Interviewer: The target is the bacterial UPF0301 protein Dole_1574: MELRGEFLIAMPMLTDPNFRQTVVCICEHSADGALGLIVNRIYPALTAKDIFEELKMKYVPETGPLPVYNGGPVHTGDLFVLHEPPFGWEGCRPIRPDLALTNTKDLLAAIAEGQGPRRFLILLGYAGWGPDQLEAEVLENSWLTVPVDQRVIFDTPVARRWADAMKLMNIPDPAFLSGISGSA

The starting minibinder is: QEFDVVRIDNRVILDAMRRAGLSPEEIEYYERMLSSGRASLAGASEEEADAIYRAYLRRAARASRQQ

Here is the predicted structure of the unmutated complex.
Amino acid sequence: MELRGEFLIAMPMLTDPNFRQTVVCICEHSADGALGLIVNRIYPALTAKDIFEELKMKYVPETGPLPVYNGGPVHTGDLFVLHEPPFGWEGCRPIRPDLALTNTKDLLAAIAEGQGPRRFLILLGYAGWGPDQLEAEVLENSWLTVPVDQRVIFDTPVARRWADAMKLMNIPDPAFLSGISGSA
Amino acid sequence: QEFDVVRIDNRVILDAMRRAGLSPEEIEYYERMLSSGRASLAGASEEEADAIYRAYLRRAARASRQQ
């Protein structure tokens, strides 16, 4: 099972406060585990301006108001950028041909000065799984999986991303999902 | 790995919320969430999640050297 470049869509019965009604973009998945970013939770009040000023990074007025996403509960001070081309940034890891993950200062500085990729999210923290754990969670029907659709990440309003990701599943009746698992 | 990665203190998050006037209850919720240490539903330890992050950094470094 290889889920890099897939969404995880929290099943309706999932109640863990860290993950209920989330859409997760899987950025890495290997024998070592998985790394994913929640793409439908924004920190209230926090903007890129707060990050740029903490880092003493020059920024233009247009980039200060950019939202900052709560990417997951692990290392909540670690910054990631989920972005479209270009991919020439230090440590940039493609997820799909037109989507990559970068966590380095060169990209963030370019964003701050208005020279970043055309579309991107700035996120703090990530979701992480150890060996075999994501696979077990999928088999237990905690998550549905579907290939990433970048319109959900960049075009859909944040509050609608979970519902729109569910539509990618091509399931006739979402209520069906609550009855499809056996015992978990 | 010797990347110039970006990291901030969690206080930056909480201070922004205080400046915006979020209630003490909302701020307490985020304080607990930011300190929880749970990585996934299955309860992967922070150490296990850190291992996949370090593996990610190693793979990114190899890709950069091949450019």
């Amino acid at each position: 099972m290889e889920l890099r470049g897939e969404f995880l869509i929290a099943m309706p019965m999932l109640t863990d406060p860290n993950f209920r009604q989330t859409v997760v973009c899987i950025c890495e998945h290997s024998a070592d585990g998985a790394l994913g970013l929640i793409v439908n939770r924004i920190y209230p009040a926090l903007t890129a301006k707060d990050i740029f000023e903490e880092l003493k990074m020059k920024y233009v007025p247009e980039t200060g108001p950019l939202p900052v996403y709560n990417g997951g509960p692990v290392h909540t001070g670690d910054l990631f950028v989920l972005h479209e081309p270009p991919f020439g940034w230090e440590g940039c890891r493609p997820i799909r041909p037109d989507l990559a993950l970068t966590n380095t200062k060169d990209l963030l500085a370019a964003i701050a000065e208005g020279q970043g990729p055309r579309r991107f999210l700035i996120l703090l923290g990530y979701a992480g799984w150890g060996p075999d754990q994501l696979e077990a969670e999928v088999l237990e029907n905690s998550w549905l999986t579907v290939p990433v659709d970048q319109r959900v990440i960049f075009d859909t309003p944040v509050a609608r991303r979970w519902a729109d990701a569910m539509k990618l599943m091509n399931i006739p009746d979402p209520a069906f999902l609550s009855g499809i698992s056996g015992s978990a | 790995q010797e990347f110039d990665v970006v990291r901030i203190d969690n206080r930056v998050i909480l201070d922004a919320m205080r400046r915006a006037g979020l209630s003490p209850e909302e701020i307490e919720y985020y304080e607990r969430m930011l300190s929880s240490g749970r990585a996934s539903l299955a309860g992967a330890s922070e150490e296990e999640a850190d291992a996949i992050y370090r593996a990610y950094l190693r793979r990114a470094a190899r890709a950069s050297r091949q450019q």

Designer: All structures and binding effects here are computed predictions, not experimental findings.

Interviewer: Would L41A/A42S be a step backward for this binder?

Designer: No, the prediction is more like standing still. Binder loop residue Leu41 lies against target Leu14, Phe19 and Trp143, whereas alanine only grazes Phe19. Ser42 adds a side-chain hydrogen bond to target Glu137, perhaps compensating. The starting design remains the running best.

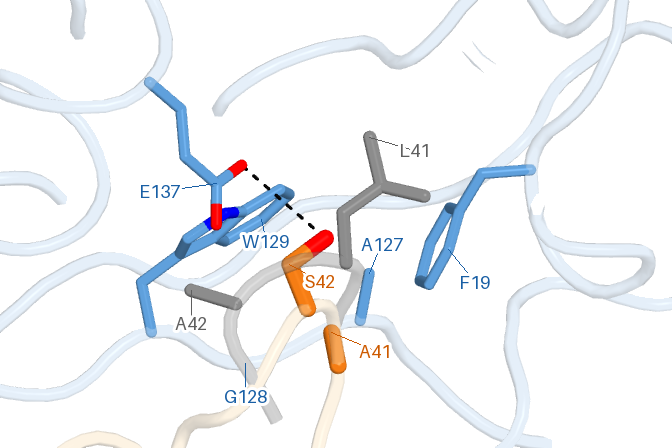
L41A/A42S near target Phe19 and Glu137, with old side chains gray, new ones orange and target residues blue. In every panel, a dashed line is a polar contact in that particular model; only those that persist from model to model count as bonds in the text.

Interviewer: Does S40K/Y53W gain or lose affinity?

Designer: It loses predicted affinity. Binder Ser40 hydrogen-bonds to the backbone of target Gly128, and Tyr53, in helix 3, rests against target Phe80 and Tyr126. Neither replacement keeps a stable contact, so either may be too bulky.

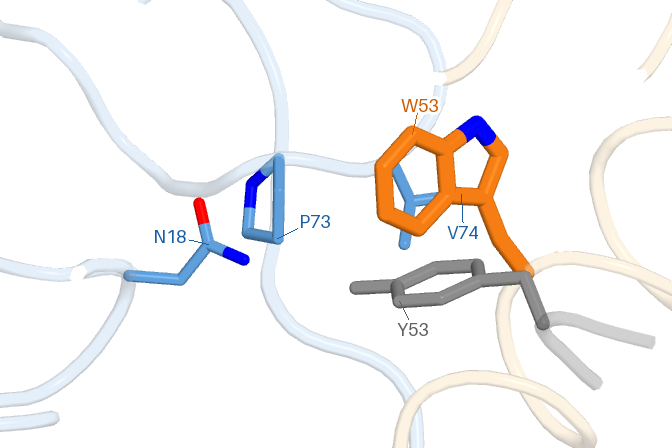
Y53W with target Asn18, Pro73 and Val74.

Interviewer: With R7Q/A42H/E48A, would the binder hold on more firmly?

Designer: No, about as firmly in the model. Binder position 7 trades its salt bridge with target Asp78 for a hydrogen bond, and Ala48 cannot make glutamate's bond to target Gln133. His42 reaches target Glu140, possibly offsetting those losses.

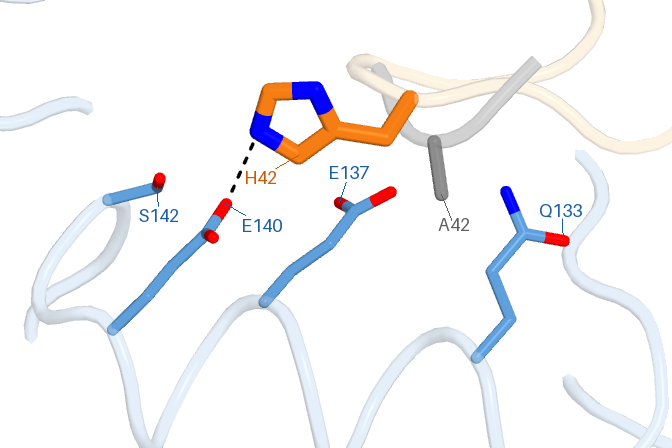
A42H with target Gln133, Glu137 and Glu140.

Interviewer: How does A16I/E46V/D50E affect the bound state?

Designer: It is predicted to be destabilised. In binder helix 1, Ile16 keeps target Leu46 and also meets target Asp50. Binder Glu50 bonds to target His75, while Val46 has no lasting partner. Binder Ile8 loses target Gly77 and Leu124, so extra bulk at 16 may displace its neighbours.

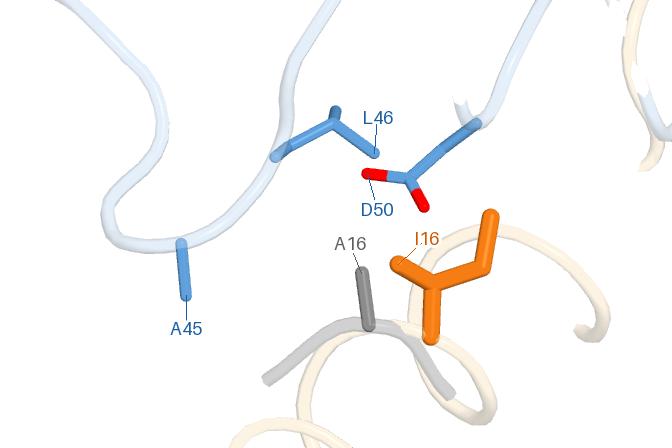
A16I with target Ala45, Leu46 and Asp50.

Interviewer: Would L34F/L41P set the binder back?

Designer: No, it is a predicted step forward and becomes the running best. In binder helix 2, Phe34 keeps leucine's contact with target Thr76 and adds Tyr43, a suitable aromatic partner. Pro41 retains the hydrophobic patch of target Leu14, Phe19 and Trp143, and may stiffen the loop. Binder Tyr29 and Met33 also reach target Asn18. Neither change can be credited alone.

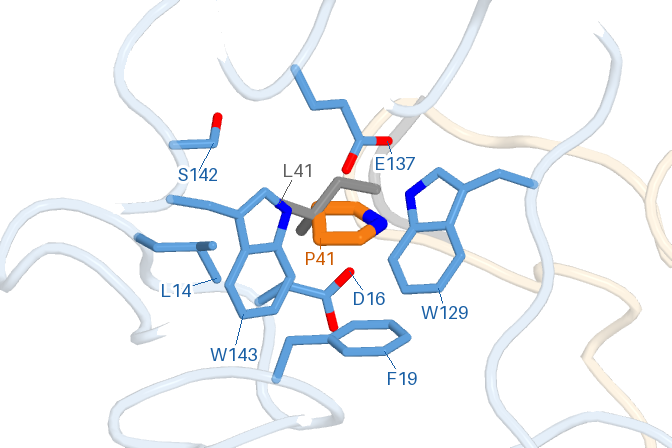
L41P with target Leu14, Phe19, Glu137 and Trp143.

Interviewer: Does M17L/L57Y raise or lower affinity against that running best?

Designer: Neither; predicted affinity is conserved. Binder Leu57 hardly reaches the target, whereas tyrosine meets target Leu35, Phe80 and Leu101 and hydrogen-bonds to Glu28. But binder Leu17 gives up methionine's contact with target Tyr43, and the N-terminus loses contacts too. These may cancel, and neither change is kept.

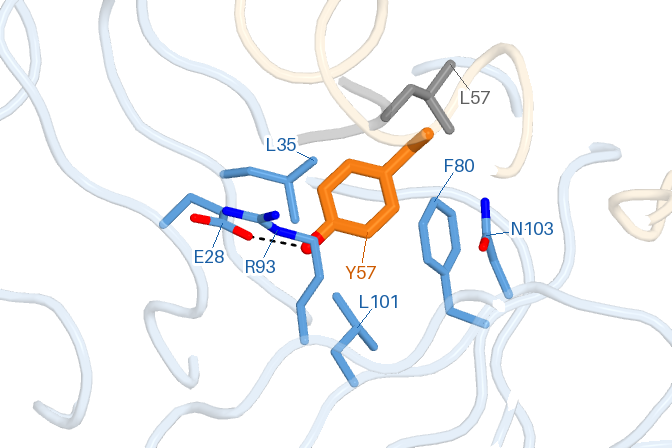
L57Y with target Glu28, Leu35, Phe80 and Leu101.

Interviewer: Would S40A/D50E give a firmer hold?

Designer: No, a looser one is predicted. Binder Ala40 still touches target Trp129 but lacks the hydroxyl that now bonds to target Glu137. Binder Glu50 lies closer against target His75 than aspartate does. The missing hydrogen bond is a plausible cause, though not an isolated one.

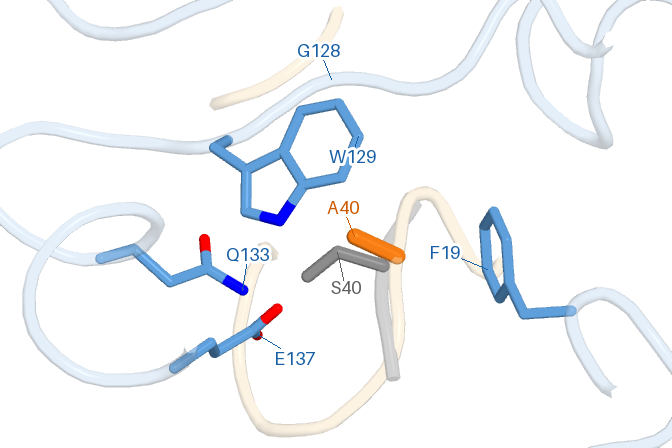
S40A with target Trp129, Gln133 and Glu137.

Interviewer: What is the impact of I8Y/M33T/A49M on the bound state?

Designer: It is greatly destabilised in the model. Binder Ile8 nestles among target Ile51, Leu55 and Leu124; tyrosine loses Leu55 and meets Glu54 instead. Short Thr33 gives up methionine's reach to target Asn70 and Pro73, and binder Met49 touches target Val74 in place of Gly128. A poorer fit at any of these sites could contribute.

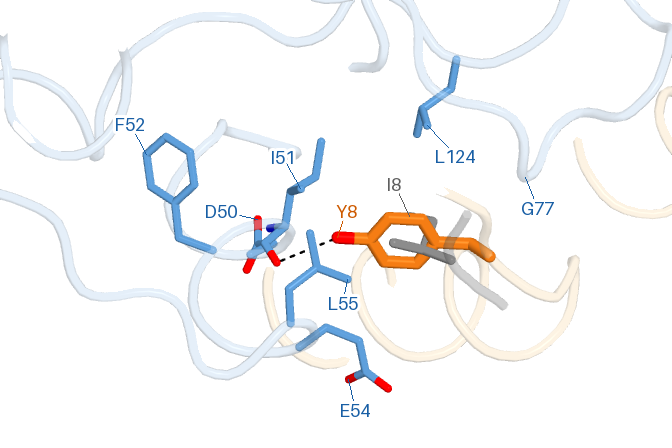
I8Y with target Ile51, Glu54, Leu55 and Leu124.

Interviewer: Is I13L/R19Q/A44K a step backward?

Designer: Yes, predicted binding worsens. In binder helix 1, Leu13 keeps target Leu124 but loses isoleucine's contacts with Tyr43 and Leu46. Neutral Gln19 forfeits the salt bridge to target Asp50. Binder Lys44 reaches target Gln133, which apparently cannot make up for the looser helix.

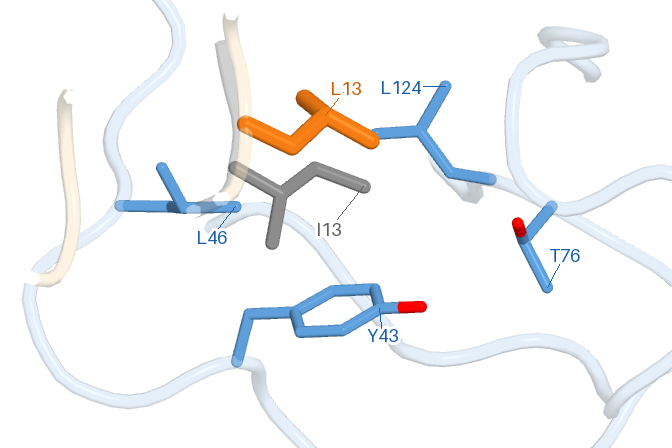
I13L with target Tyr43, Leu46 and Leu124.

Interviewer: Does Y29H/A44S/R59A gain or lose affinity?

Designer: Neither, according to the prediction. Binder His29 drops tyrosine's hydrogen bonds to target Pro17 and Asn18, while Ser44 gains one to target Gln133. Binder Ala59 loses arginine's salt bridge with target Glu28 but also removes a positive charge beside target Arg93, which may soften the cost.

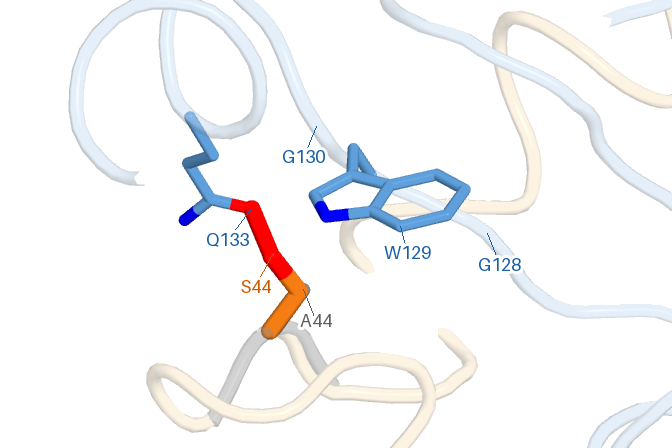
A44S with target Trp129, Gly130 and Gln133.

Interviewer: With I13L/A51E/I52S, would the grip be firmer?

Designer: No, far weaker in the model. Binder Leu13 keeps isoleucine's partners this time, and Glu51, replacing a marginal alanine, finds none. Binder Ile52 spans target Glu28 and Asp32 through Leu35; serine retains only Gly33 and Ala34, despite bonding to the latter's backbone. Lost hydrophobic cover seems likely to matter, though Glu51 also puts negative charge near target Asp32.

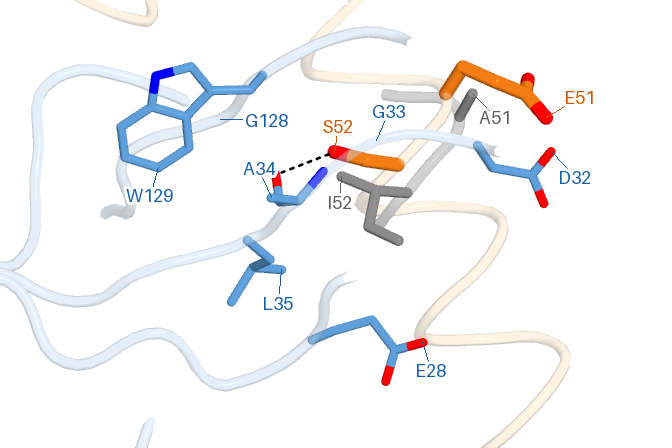
I52S and A51E with target Glu28, Asp32, Ala34 and Leu35.

Interviewer: How would you characterise the effect of I52V/Y53R?

Designer: The modelled bound state is destabilised. Binder Val52 keeps target Leu35 but no longer reaches Glu28 or Asp32. Binder Arg53 forms a salt bridge with target Asp78, yet abandons tyrosine's contacts with Leu35 and Phe80. I infer that hydrophobic filling matters more here than the added charge pair.

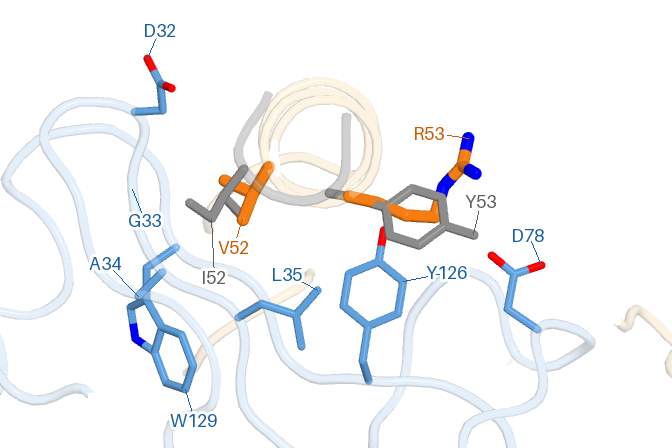
I52V/Y53R with target Leu35, Asp78 and Tyr126.

Interviewer: Would V5I/A42S/S64W be a setback?

Designer: No, a predicted advance, and all three carry into the running best. Binder Ile5 touches target Asn103, as valine does. Ser42 supplements its backbone hydrogen bond to target Glu137 with a side-chain one. Near the end of helix 3, Trp64 trades serine's bond to target Gly91 for contact with Trp89 and Glu90. That broad ring may help, but the changes' shares cannot be separated.

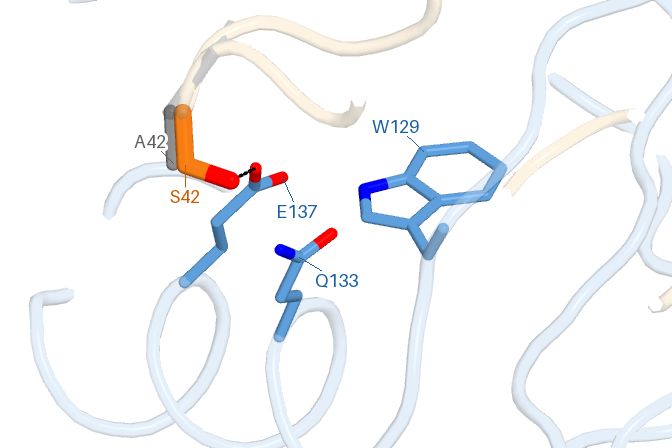
A42S with target Trp129, Gln133 and Glu137.

Interviewer: Does affinity rise or fall with V12D/A16Y/A39Q?

Designer: It falls sharply in the prediction. Binder Val12 lies against target Asp50 and Glu54, so aspartate brings like charges together. Binder Tyr16 adds hydrogen bonds to both, but Ile8 loses target Gly77 and Leu124, as in the variant with Ile16. Binder Gln39 preserves the backbone bond to target Gly128. Repulsion and crowding along helix 1 are plausible causes.

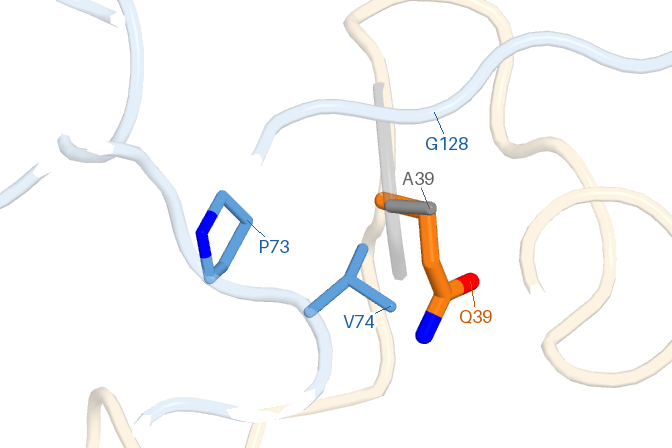
A39Q with target Pro73, Val74 and Gly128.

Interviewer: Would E48Q/D50E hold the target more firmly?

Designer: No, the predicted hold is about the same, so neither is kept. Binder Gln48 preserves the hydrogen bond to target Gln133, suggesting that charge is dispensable there. Binder Glu50 bonds to target His75 without evident benefit. This hints that the earlier variants containing D50E suffer from their other changes.

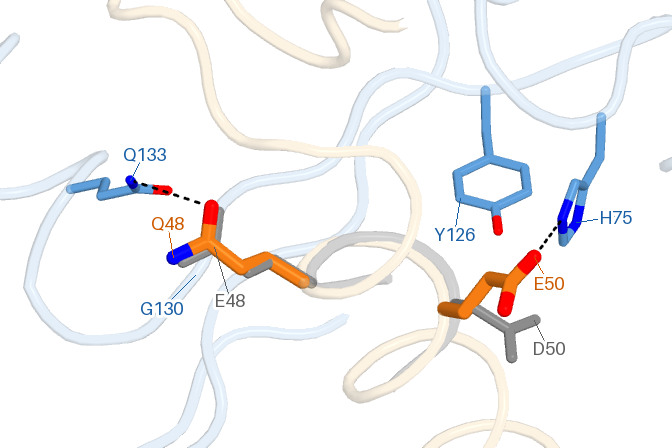
E48Q/D50E with target His75, Gly130 and Gln133.

Interviewer: Which design is best overall?

Designer: The one carrying V5I/L34F/L41P/A42S/S64W, predicted to bind far better than the start: QEFDIVRIDNRVILDAMRRAGLSPEEIEYYERMFSSGRASPSGASEEEADAIYRAYLRRAARAWRQQ

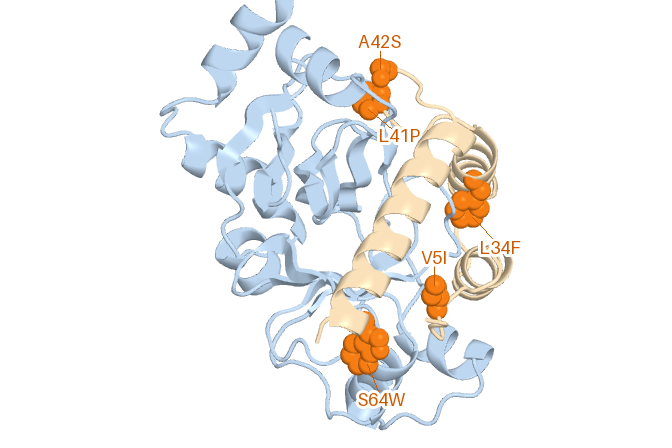
The final complex, with the target pale blue, the binder pale orange and changed side chains as orange spheres.

Interviewer: What does this target want from a binder?

Designer: The predictions favor an N-terminal stretch making backbone hydrogen bonds to target Gly77, Leu79, Asn103 and Lys105, with binder Ile8 tucked among hydrophobic side chains. Helix 1 appears to need uncharged Val12, hydrophobic Ile13, small Ala16, and Arg19 paired with target Asp50. In helix 2, they favor long Met33 and aromatic Phe34 near target Tyr43.

The binder's following loop suits Pro41 against target Phe19 and Trp143, flanked by serines facing the target's Trp129 and Glu137. Helix 3 suits Ile52 by target Leu35, Tyr53 and Tyr56 by target Phe80, and Trp64 by target Trp89.

The predictions argue against bulk at binder positions 8 and 16, negative charge at 12, shrinking Ile52, and replacing Ser40 or Tyr53. Because the changes come in groups, each preference remains an inference, but new hydrogen bonds repeatedly fail to rescue variants that lose hydrophobic contact.